# A nanobody against a helical face of mouse Grtp1

This site on mouse growth hormone-regulated TBC protein 1 (Grtp1) posed a problem of mixed chemistry. A helix exposed a strip of largely nonpolar side chains, with glutamates and a nearby arginine at one end and lysines at the other. A binder had to cover the greasy middle while accommodating charges of both signs around it.

Target sequence: MDPAERAQAARARVPRIDPYGFERPEDFDYAAYEEFFSTYLVILTKRAIKWSKLLKGNGGVRKSVTVKRYVRKGIPLEHRARVWMAVSGAQARMDQSPGYYHRLLEGESSSSLDEAIRTDLNRTFPDNVMFRKTADPCLQKTLYNVLLAYGLHNPDVGYCQCCAQKPGSSAGLRSSLTGMNFIAGYLILITKNEEESFWLLDALVGRILPDYYSPAMLGLKTDQEVLAELVRMKLPAVAALMDGHGVLWTLLVSRWFICLFVDILPVETVLRIWDCLFNEGSKIIFRVALTLIKQHQEFILEASSIPDICDKFKQITKGDFVTECHAFMQKIFSEPGSLSMTTITRLRKSCRAALQAQS

Starting nanobody sequence: EVQLLESGGGLVQPGGSLRLSCAASGFTFSKYAMSWVRQAPGKGPEWVSAFSRSGSDTSYADSVKGRFTISRDNSKNTLYLQMNSLRAEDTAVYYCARLNYTGDRPTFDYRGQGTLVTVSS

Modelled complex:
């Protein structure tokens, strides 16, 4: 069968809507996906069986060396919500807080918080059939409720500084890259449960990623500088290129961090990353970033200008390396080498101090 | 009509070997991933192994890894399971199953009637 006939046949067999409700893009390679999925299905089968046995016991999922190993190999979609709730601590927080989420929704909201959320609703996942206004049920209301509740729960995050009146300012970029609407949207798609989505969002925004979403975004800025230092330690040729051109890392990677790779990497790959993120914490973001950069080091080093570097960093998030999610996830635990939270904490302290001295 | 017919079971001593076969008909065999599942007396089903449609990709349950080898011959529409270093706990009815993906999970949409393997001294 020639390639054109193979492509047409694959298009007939591979659904246009993925399992998460997203329409596949116009340039989606249906034949390549079908070939990948034929291999992935045997992996998914083993994953489903092993997790079914693990979860058959009388207890919930608890952190352990065994659970860490299973999570790194992927959580089956049918168990993902339960496992995320358990390993993130969100289940425990929800159990300790009966009625709290609903009381937040019954409380008085500010008009500024309401307006900020509504501005983002219509641009959240327009290519997802469940988020369109014509959907029944439509997940926009669910998204509104989760974001409203979280803004009331954490007023520092609920601050939506509208600096959009300054053309070309980082506020305009920040508004388009808030990330919380995209993160909450994915949580809703996986949990299909408003309150669980709220507590998972709390785990991410309140504990795993401190100060990412506050007005100063100091945690986000710090972690981008931490990545720069990790690149200097592990990938010195790339660091030299960046230093030679005077490139700001926020220009290259801000969306990777603030959106947790949503709409940057393929959906299944993002979810595999989040499986590990909920269990192991923020070091996973650095492992993913370093793996992307290391894999494409020679391609990045060909760059001759800042715009060329930016374009290459957009390109390295596409293609078979990231689409083949199981192989990709294996590489994030081998290719960066040793990376401890002790090292990250030390780098965070120094980078945060440097950022504060410059203001 | 999808049909899967297992054969090659029997009585074997611990440490011995057997080769199971599964004859497939009623579908395009080469377009489907295939699996072996077993069920010991008085116990629930246990997945054993899977083989992708496209060639060489396999997966095995931890309990059989290194001892069992899944293979297929698409020209004969046949799935195989080579079982070496057999143990008493391998005693079960072994089923050939067609692997598919439905909704959000893998499924076994068709299964044969099975072949009995008894490992006993």
């Amino acid at each position: 069968m020639d390639p054109a006939e193979r492509a047409q046949a694959a298009r007939a067999r591979v659904p246009r809507i993925d399992p998460y409700g997203f329409e596949r893009p116009e340039d989606f390679d249906y034949a390549a996906y079908e070939e990948f999925f034929s291999t992935y299905l045997v992996i998914l089968t083993k994953r489903a069986i092993k997790w079914s046995k693990l979860l058959k016991g009388n207890g919930g999922v608890r952190k352990s060396v065994t659970v860490k190993r299973y999570v790194r190999k992927g959580i089956p979609l049918e168990h993902r919500a339960r496992v995320w709730m358990a390993v993130s601590g969100a289940q425990a927080r929800m159990d300790q807080s009966p009625g709290y989420y609903h009381r937040l929704l019954e409380g008085e909201s500010s008009s500024s918080l309401d307006e900020a959320i509504r501005t983002d609703l219509n641009r959240t996942f327009p290519d997802n059939v469940m988020f369109r206004k014509t959907a029944d049920p439509c997940l926009q209301k669910t998204l509104y409720n989760v974001l409203l509740a979280y803004g009331l729960h954490n007023p520092d995050v609920g601050y939506c500084q509208c600096c959009a009146q300054k053309p070309g300012s980082s506020a305009g970029l920040r508004s388009s890259l808030t990330g919380m609407n995209f993160i909450a949207g994915y949580l809703i798609l996986i949990t299909k449960n408003e309150e669980e989505s709220f507590w998972l969002l709390d785990a991410l925004v309140g504990r795993i990623l401190p100060d990412y979403y506050s007005p100063a975004m100091l945690g986000l800025k710090t972690d981008q500088e931490v990545l720069a230092e990790l690149v200097r330690m592990k990938l010195p040729a790339v660091a030299a290129l960046m230093d030679g051109h005077g490139v700001l890392w926020t220009l290259l990677v801000s969306r990777w961090f603030i959106c947790l790779f949503v709409d940057i990497l393929p959906v299944e790959t993002v979810l595999r990353i989040w499986d590990c993120l909920f269990n192991e914490g923020s070091k996973i973001i650095f492992r993913v970033a370093l793996t992307l950069i290391k894999q494409h080091q020679e391609f990045i080093l060909e760059a001759s200008s800042i715009p060329d570097i930016c374009d290459k960093f957009k390109q390295i998030t596409k293609g078979d390396f990231v689409t083949e999610c199981h192989a990709f996830m294996q590489k994030i635990f081998s290719e960066p080498g040793s990376l401890s939270m002790t090292t990250i904490t030390r780098l965070r302290k120094s980078c945060r101090a440097a950022l504060q001295a410059q203001s | 009509e999808v049909q899967l017919l297992e054969s090659g079971g029997g009585l074997v001593q611990p440490g011995g070997s057997l080769r199971l076969s599964c004859a497939a008909s009623g579908f395009t065999f080469s377009k489907y991933a295939m699996s072996w599942v077993r069920q010991a007396p008085g116990k629930g089903p246990e997945w054993v192994s899977a083989f992708s449609r496209s060639g060489s990709d396999t997966s095995y349950a931890d309990s059989v890894k290194g001892r069992f080898t899944i293979s297929r011959d698409n020209s004969k529409n046949t799935l195989y399971l080579q079982m070496n270093s057999l143990r008493a706990e391998d005693t079960a009815v072994y089923y050939c199953a067609r692997l598919n993906y439905t909704g959000d999970r893998p499924t076994f949409d068709y299964r044969g009637q099975g072949t009995l393997v008894t490992v006993s001294s």

Residues are numbered sequentially along each chain, without an antibody numbering scheme. All structures and binding effects were computed, and none was tested experimentally.

## CDR3 against the middle of the helix

Incorporating P106D was predicted to reduce affinity sharply. In the starting nanobody, Pro106 of CDR3 rested against target Leu44, Thr45 and Ala48. With aspartate there, the complex could not be modelled reliably. Burying a carboxylate on this mostly nonpolar patch was probably costly, as was losing proline's restraint on the loop. The starting sequence remained the working design.

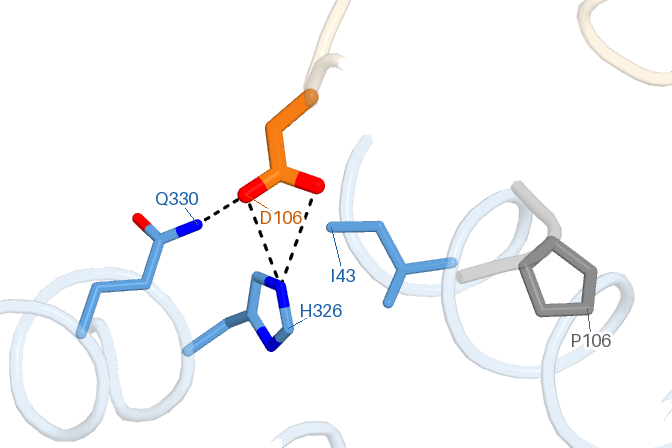
P106D, with the old binder laid onto the new pose, showing the old side chain in gray, the new one in orange and target Ile43, His326 and Gln330 in blue. Only one of the repeated predictions is pictured each time, with dashes for its possible hydrogen bonds; the text follows the consensus of the predictions, so the two can differ.

With P106L, predicted binding went down steeply, and the candidate was dropped. Leucine kept the position nonpolar, yet the nanobody again had no dependable placement. Charge alone therefore could not explain both results, and the likelier requirement was proline's compact ring or the backbone shape it imposed.

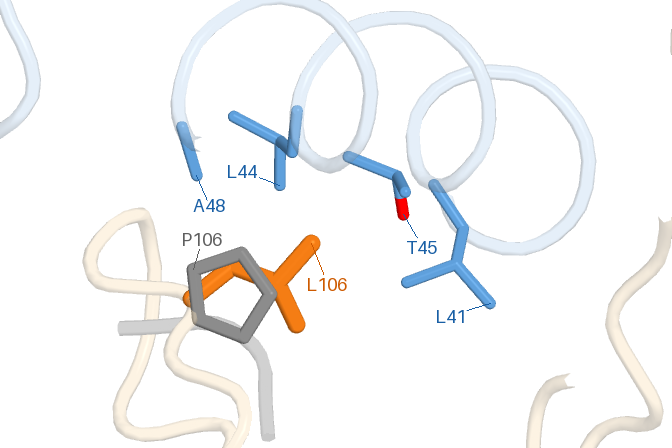
P106L beside target Leu41, Leu44, Thr45 and Ala48.

## CDR1 and the target's arginine

Relative to the working design, K31Y made the nanobody a far better predicted binder. Lys31 in CDR1 had held a positive charge near target Arg13, whereas tyrosine lay against that arginine. The mutation plausibly replaced repulsion with the favorable pairing of an aromatic ring and a cation. Binder Asp104 also gained contact with target Glu78, and K31Y was carried forward.

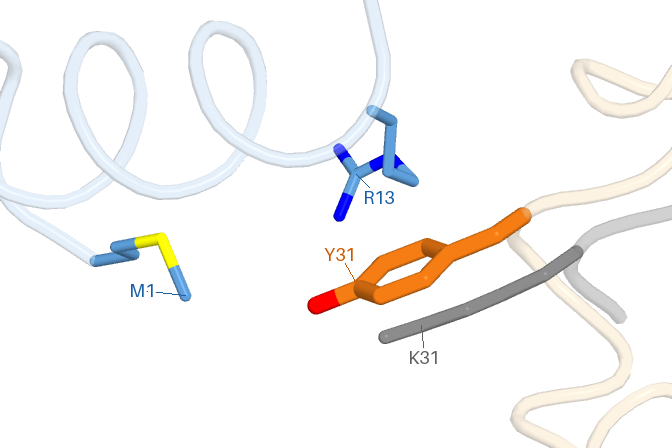
K31Y with target Met1 and Arg13.

## Along the helix and its margins

The verdict on S59I/L99R was much poorer predicted binding. In CDR2, Ser59 had hydrogen-bonded to the backbone of target Val42 and touched both Val42 and Lys46, while Leu99 in CDR3 had covered target Leu41 and Thr45. The candidate gave no trustworthy arrangement and was discarded. Forcing arginine into a nonpolar contact was a reasonable suspect, but isoleucine also removed a hydroxyl, and the two effects could not be separated.

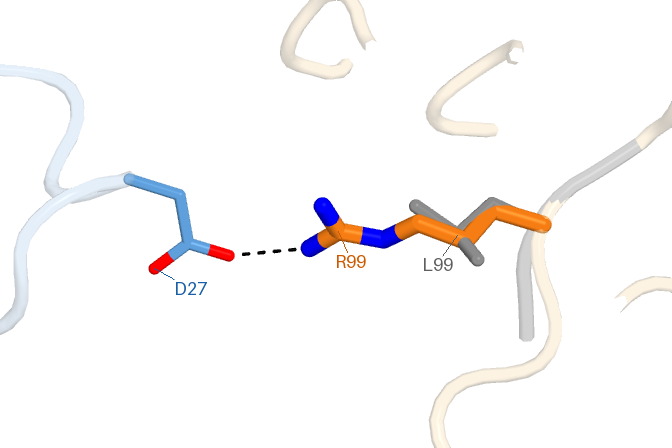
L99R and target Asp27, with the old binder laid onto the new pose.

Incorporating S54K was predicted to leave affinity about the same. Ser54 in CDR2 had only grazed target Glu35, and lysine formed a salt bridge to it. Binder Tyr31 also gained a hydrogen bond to target Arg13, and binder Arg105 a salt bridge to target Glu78. Such polar pairs may have repaid little more than the cost of shedding water. Serine was retained.

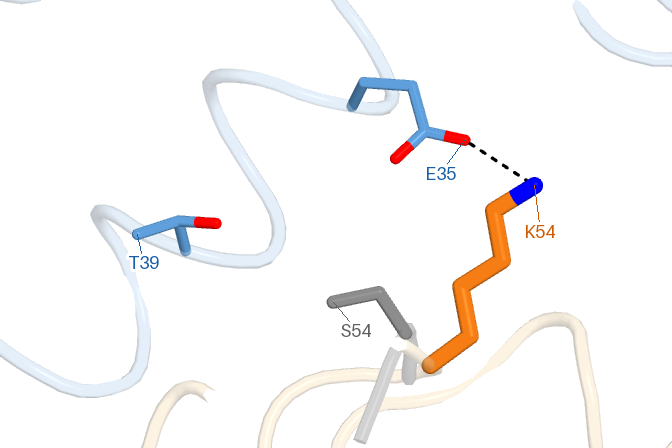
S54K with target Glu35 and Thr39.

For Y31Q/F51M, computed binding stayed put, and so did the working design. Gln31 lay against target Arg13 as tyrosine had and added a hydrogen bond, while CDR2 position 51 remained marginal to target Val42. Binder Phe108 gained contact with target Thr45, but binder Pro106 lost target Leu41 and Leu44. This suggested that a ring at position 31 was dispensable, and that a neutral partner for the arginine mattered more.

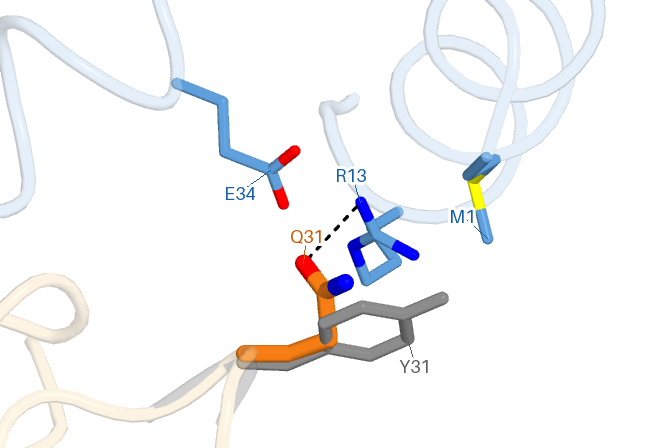
Y31Q among target Met1, Arg13 and Glu34.

Compared with the working design, F51I/N100E gave a better predicted binder, and both mutations were kept. Before and after, position 51 scarcely reached target Val42, and CDR3 position 100 scarcely reached target Leu41. Elsewhere, binder Arg105 formed its salt bridge to target Glu78, and binder Phe108 settled against target Thr45. Each contact had appeared earlier without benefit, so the contacts did not readily explain the gain, and neither mutation could be credited alone.

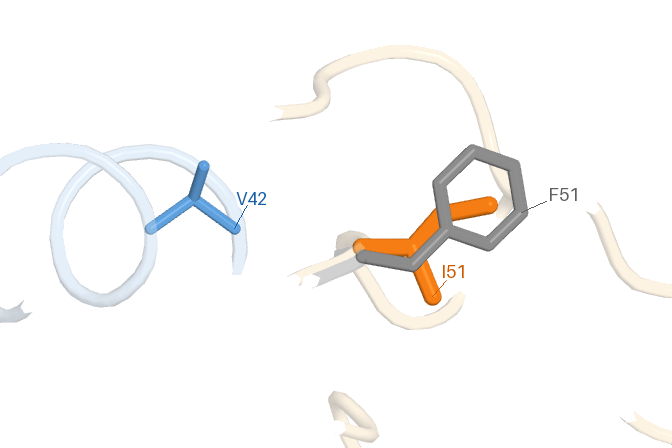
F51I near target Val42.

A50T/F108H came down to poorer predicted binding and was set aside. Thr50 in CDR2 still touched target Val42, as alanine had, but His108 in CDR3 kept little of phenylalanine's contact with target Thr45. Binder Arg53 lost a salt bridge to target Glu35 and a backbone hydrogen bond to Ser38, and binder Ser59 lost its bond to the target's Val42 backbone. The branched threonine may have nudged CDR2 out of position, although the histidine could also have contributed.

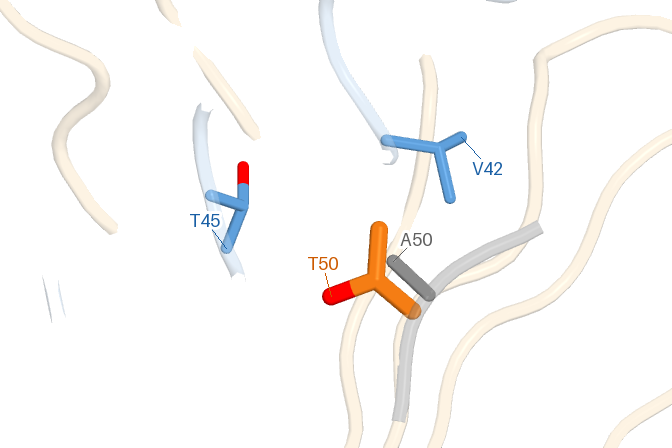
A50T with target Val42 and Thr45.

## CDR2 over target Thr39 and its neighbors

Introducing Y31W/D57F was not expected to alter affinity appreciably. Trp31 preserved the contact with target Arg13. In CDR2, Asp57 had touched and hydrogen-bonded to target Thr39, whereas phenylalanine spread across Thr39, Val42 and Ile43. Binder Ser52 and Leu99 picked up target Ser38 and Val42, respectively, but binder Ser59 lost its hold on target Val42 and Lys46. The added packing may simply have offset the lost interactions, and neither mutation was adopted.

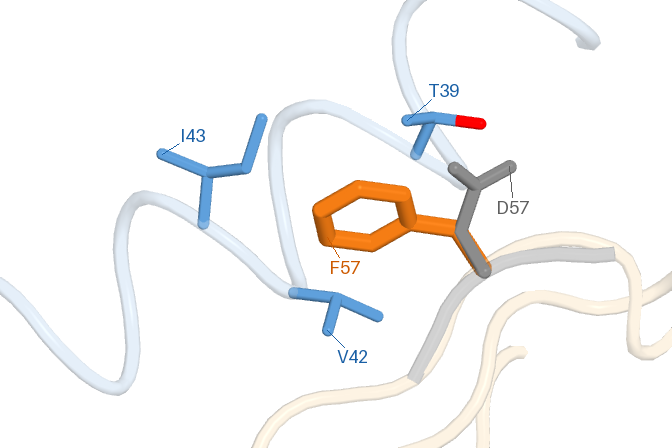
D57F with target Thr39, Val42 and Ile43.

With D57H/F108S, modelled binding held steady, leaving the working design unchanged. His57 touched target Thr39 without the hydrogen bond, and Ser108 made no lasting contact. Binder Leu99 gained target Val42, while binder Ser59, Tyr101 and Asp104 lost interactions with target Val42, Leu44 and Glu78, respectively. The ring of Phe108 thus seemed expendable, which pointed tentatively to Thr50 as the trouble in A50T/F108H.

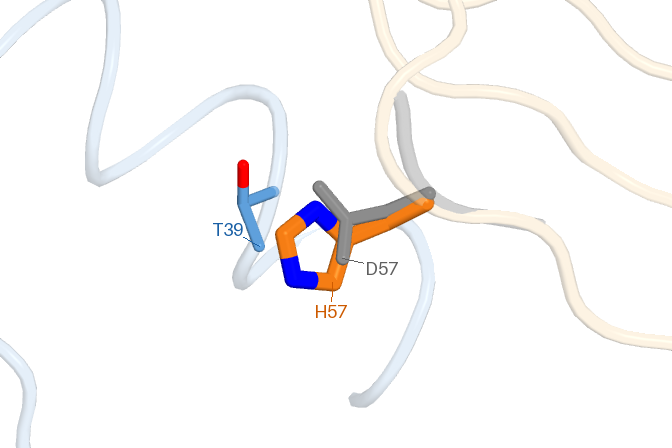
D57H beside target Thr39.

Against the working design, D57Y/S59D made a slightly better predicted binder. Tyr57 extended from target Thr39 onto Val42 and Ile43, and Asp59 exchanged serine's interactions with Val42 for a salt bridge to target Lys46. Binder Ser52 and Leu99 again picked up target Ser38 and Val42. The packing resembled that of Phe57, but this time position 59 had a complementary charge to hold, which may have tipped the balance. The pair was carried forward, with the individual contributions unresolved.

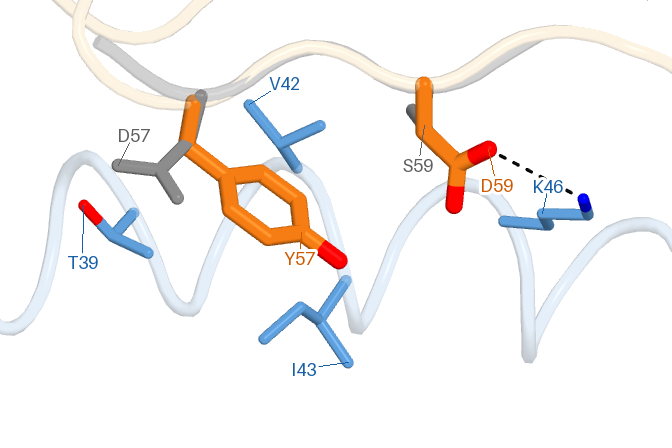
D57Y/S59D with target Thr39, Val42, Ile43 and Lys46.

## The flanks of CDR3 and the CDR2 patch

The upshot of E100V was essentially unaffected predicted binding, and Glu100 stayed. Like glutamate, valine only brushed target Leu41. Binder Leu99 lost contact with target Val42 and Thr45, and binder Arg105 lost its salt bridge to target Glu78, at no evident cost. A negative charge at position 100 therefore appeared unnecessary.

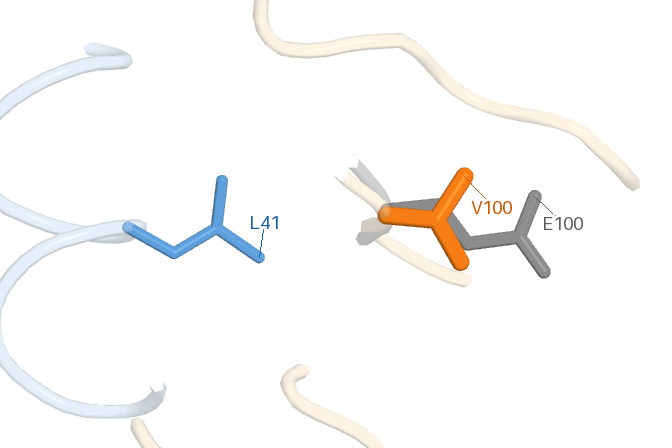
E100V near target Leu41.

Incorporating Y57I/R105N was predicted to reduce affinity, so the candidate was not kept. Ile57 retained target Thr39 and Val42 but no longer reached Ile43, and Asn105 in CDR3 touched the target's loop residue Glu78 without a salt bridge. Binder Leu99 lost target Val42 and Thr45, while binder Tyr31 traded its hydrogen bond to target Arg13 for one involving backbone. Binder Ser52 gained target Thr39, and binder Arg53 came near the like charge of target Arg6. The penalty could have come from either mutation or from these wider shifts.

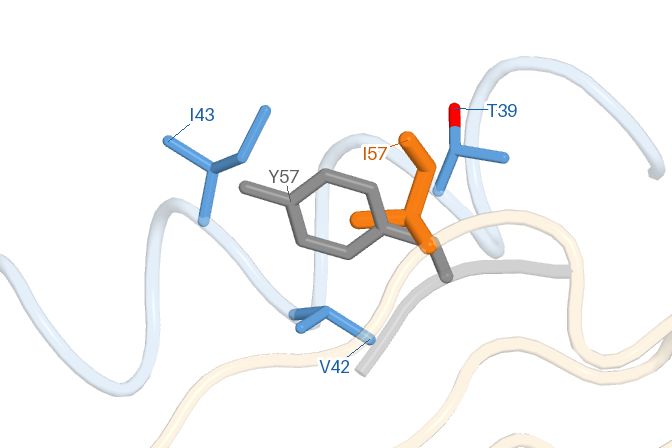
Y57I with target Thr39, Val42 and Ile43.

For Y57S/R105H, predicted binding stayed about level, and the working design stood. Ser57 touched only target Thr39, and His105 met target Glu78 without a salt bridge. Binder Ser56 gained a hydrogen bond to target Glu35, while binder Leu99 lost target Val42 and Thr45 and binder Pro106 lost target Leu41. This candidate gave up more packing at position 57 than Y57I/R105N yet fared better, so losing the ring and the salt bridge could not by itself explain that earlier decline.

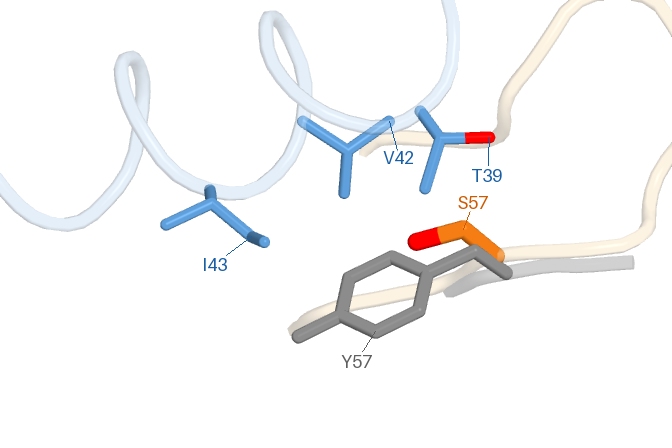
Y57S with target Thr39, Val42 and Ile43.

## The whole interface

The best design combined K31Y/F51I/D57Y/S59D/N100E. It was predicted to bind far better than the start, and its interface was modelled with confidence.

Final sequence: EVQLLESGGGLVQPGGSLRLSCAASGFTFSYYAMSWVRQAPGKGPEWVSAISRSGSYTDYADSVKGRFTISRDNSKNTLYLQMNSLRAEDTAVYYCARLEYTGDRPTFDYRGQGTLVTVSS

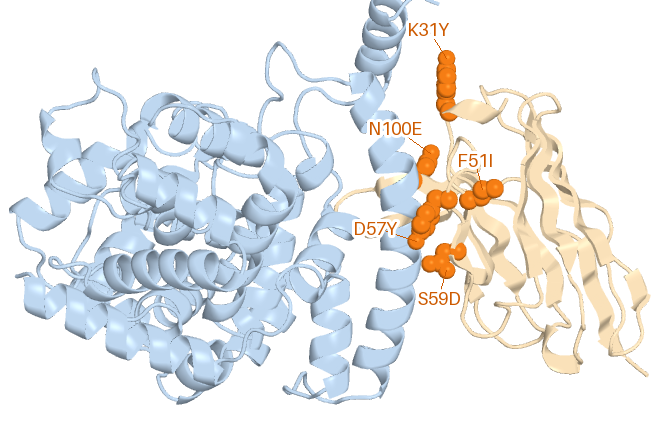
The final complex, with the target in pale blue, the binder in pale orange and the side chains that differ from the start as orange spheres.

The predictions favored a nonpolar cover for the target helix. Binder Leu99, Tyr101 and Pro106 together spanned target Phe37 to Ala48, Ala50 met target Val42, and framework Trp47 lay over target Thr45, Lys46 and Ile49. Complementary charges bordered this core, with binder Arg53 at target Glu34, binder Asp59 and Asp62 at the target's lysines, and binder Arg105 at target Glu78. Several of these positions were never varied, so their roles rested on modelled contacts alone.

The clearest predicted preferences were proline at binder position 106 and a neutral side chain at 31 that could lie against target Arg13, with tyrosine, glutamine and tryptophan all appearing acceptable. Ile51 with Glu100 helped as a pair, and Tyr57 with Asp59 added a little, while positions 54, 100 and 108 seemed to allow some variety. The models argued against lysine beside target Arg13, against replacing Pro106 and, less certainly because the mutations came in pairs, against a charge at position 99 or extra bulk at position 50.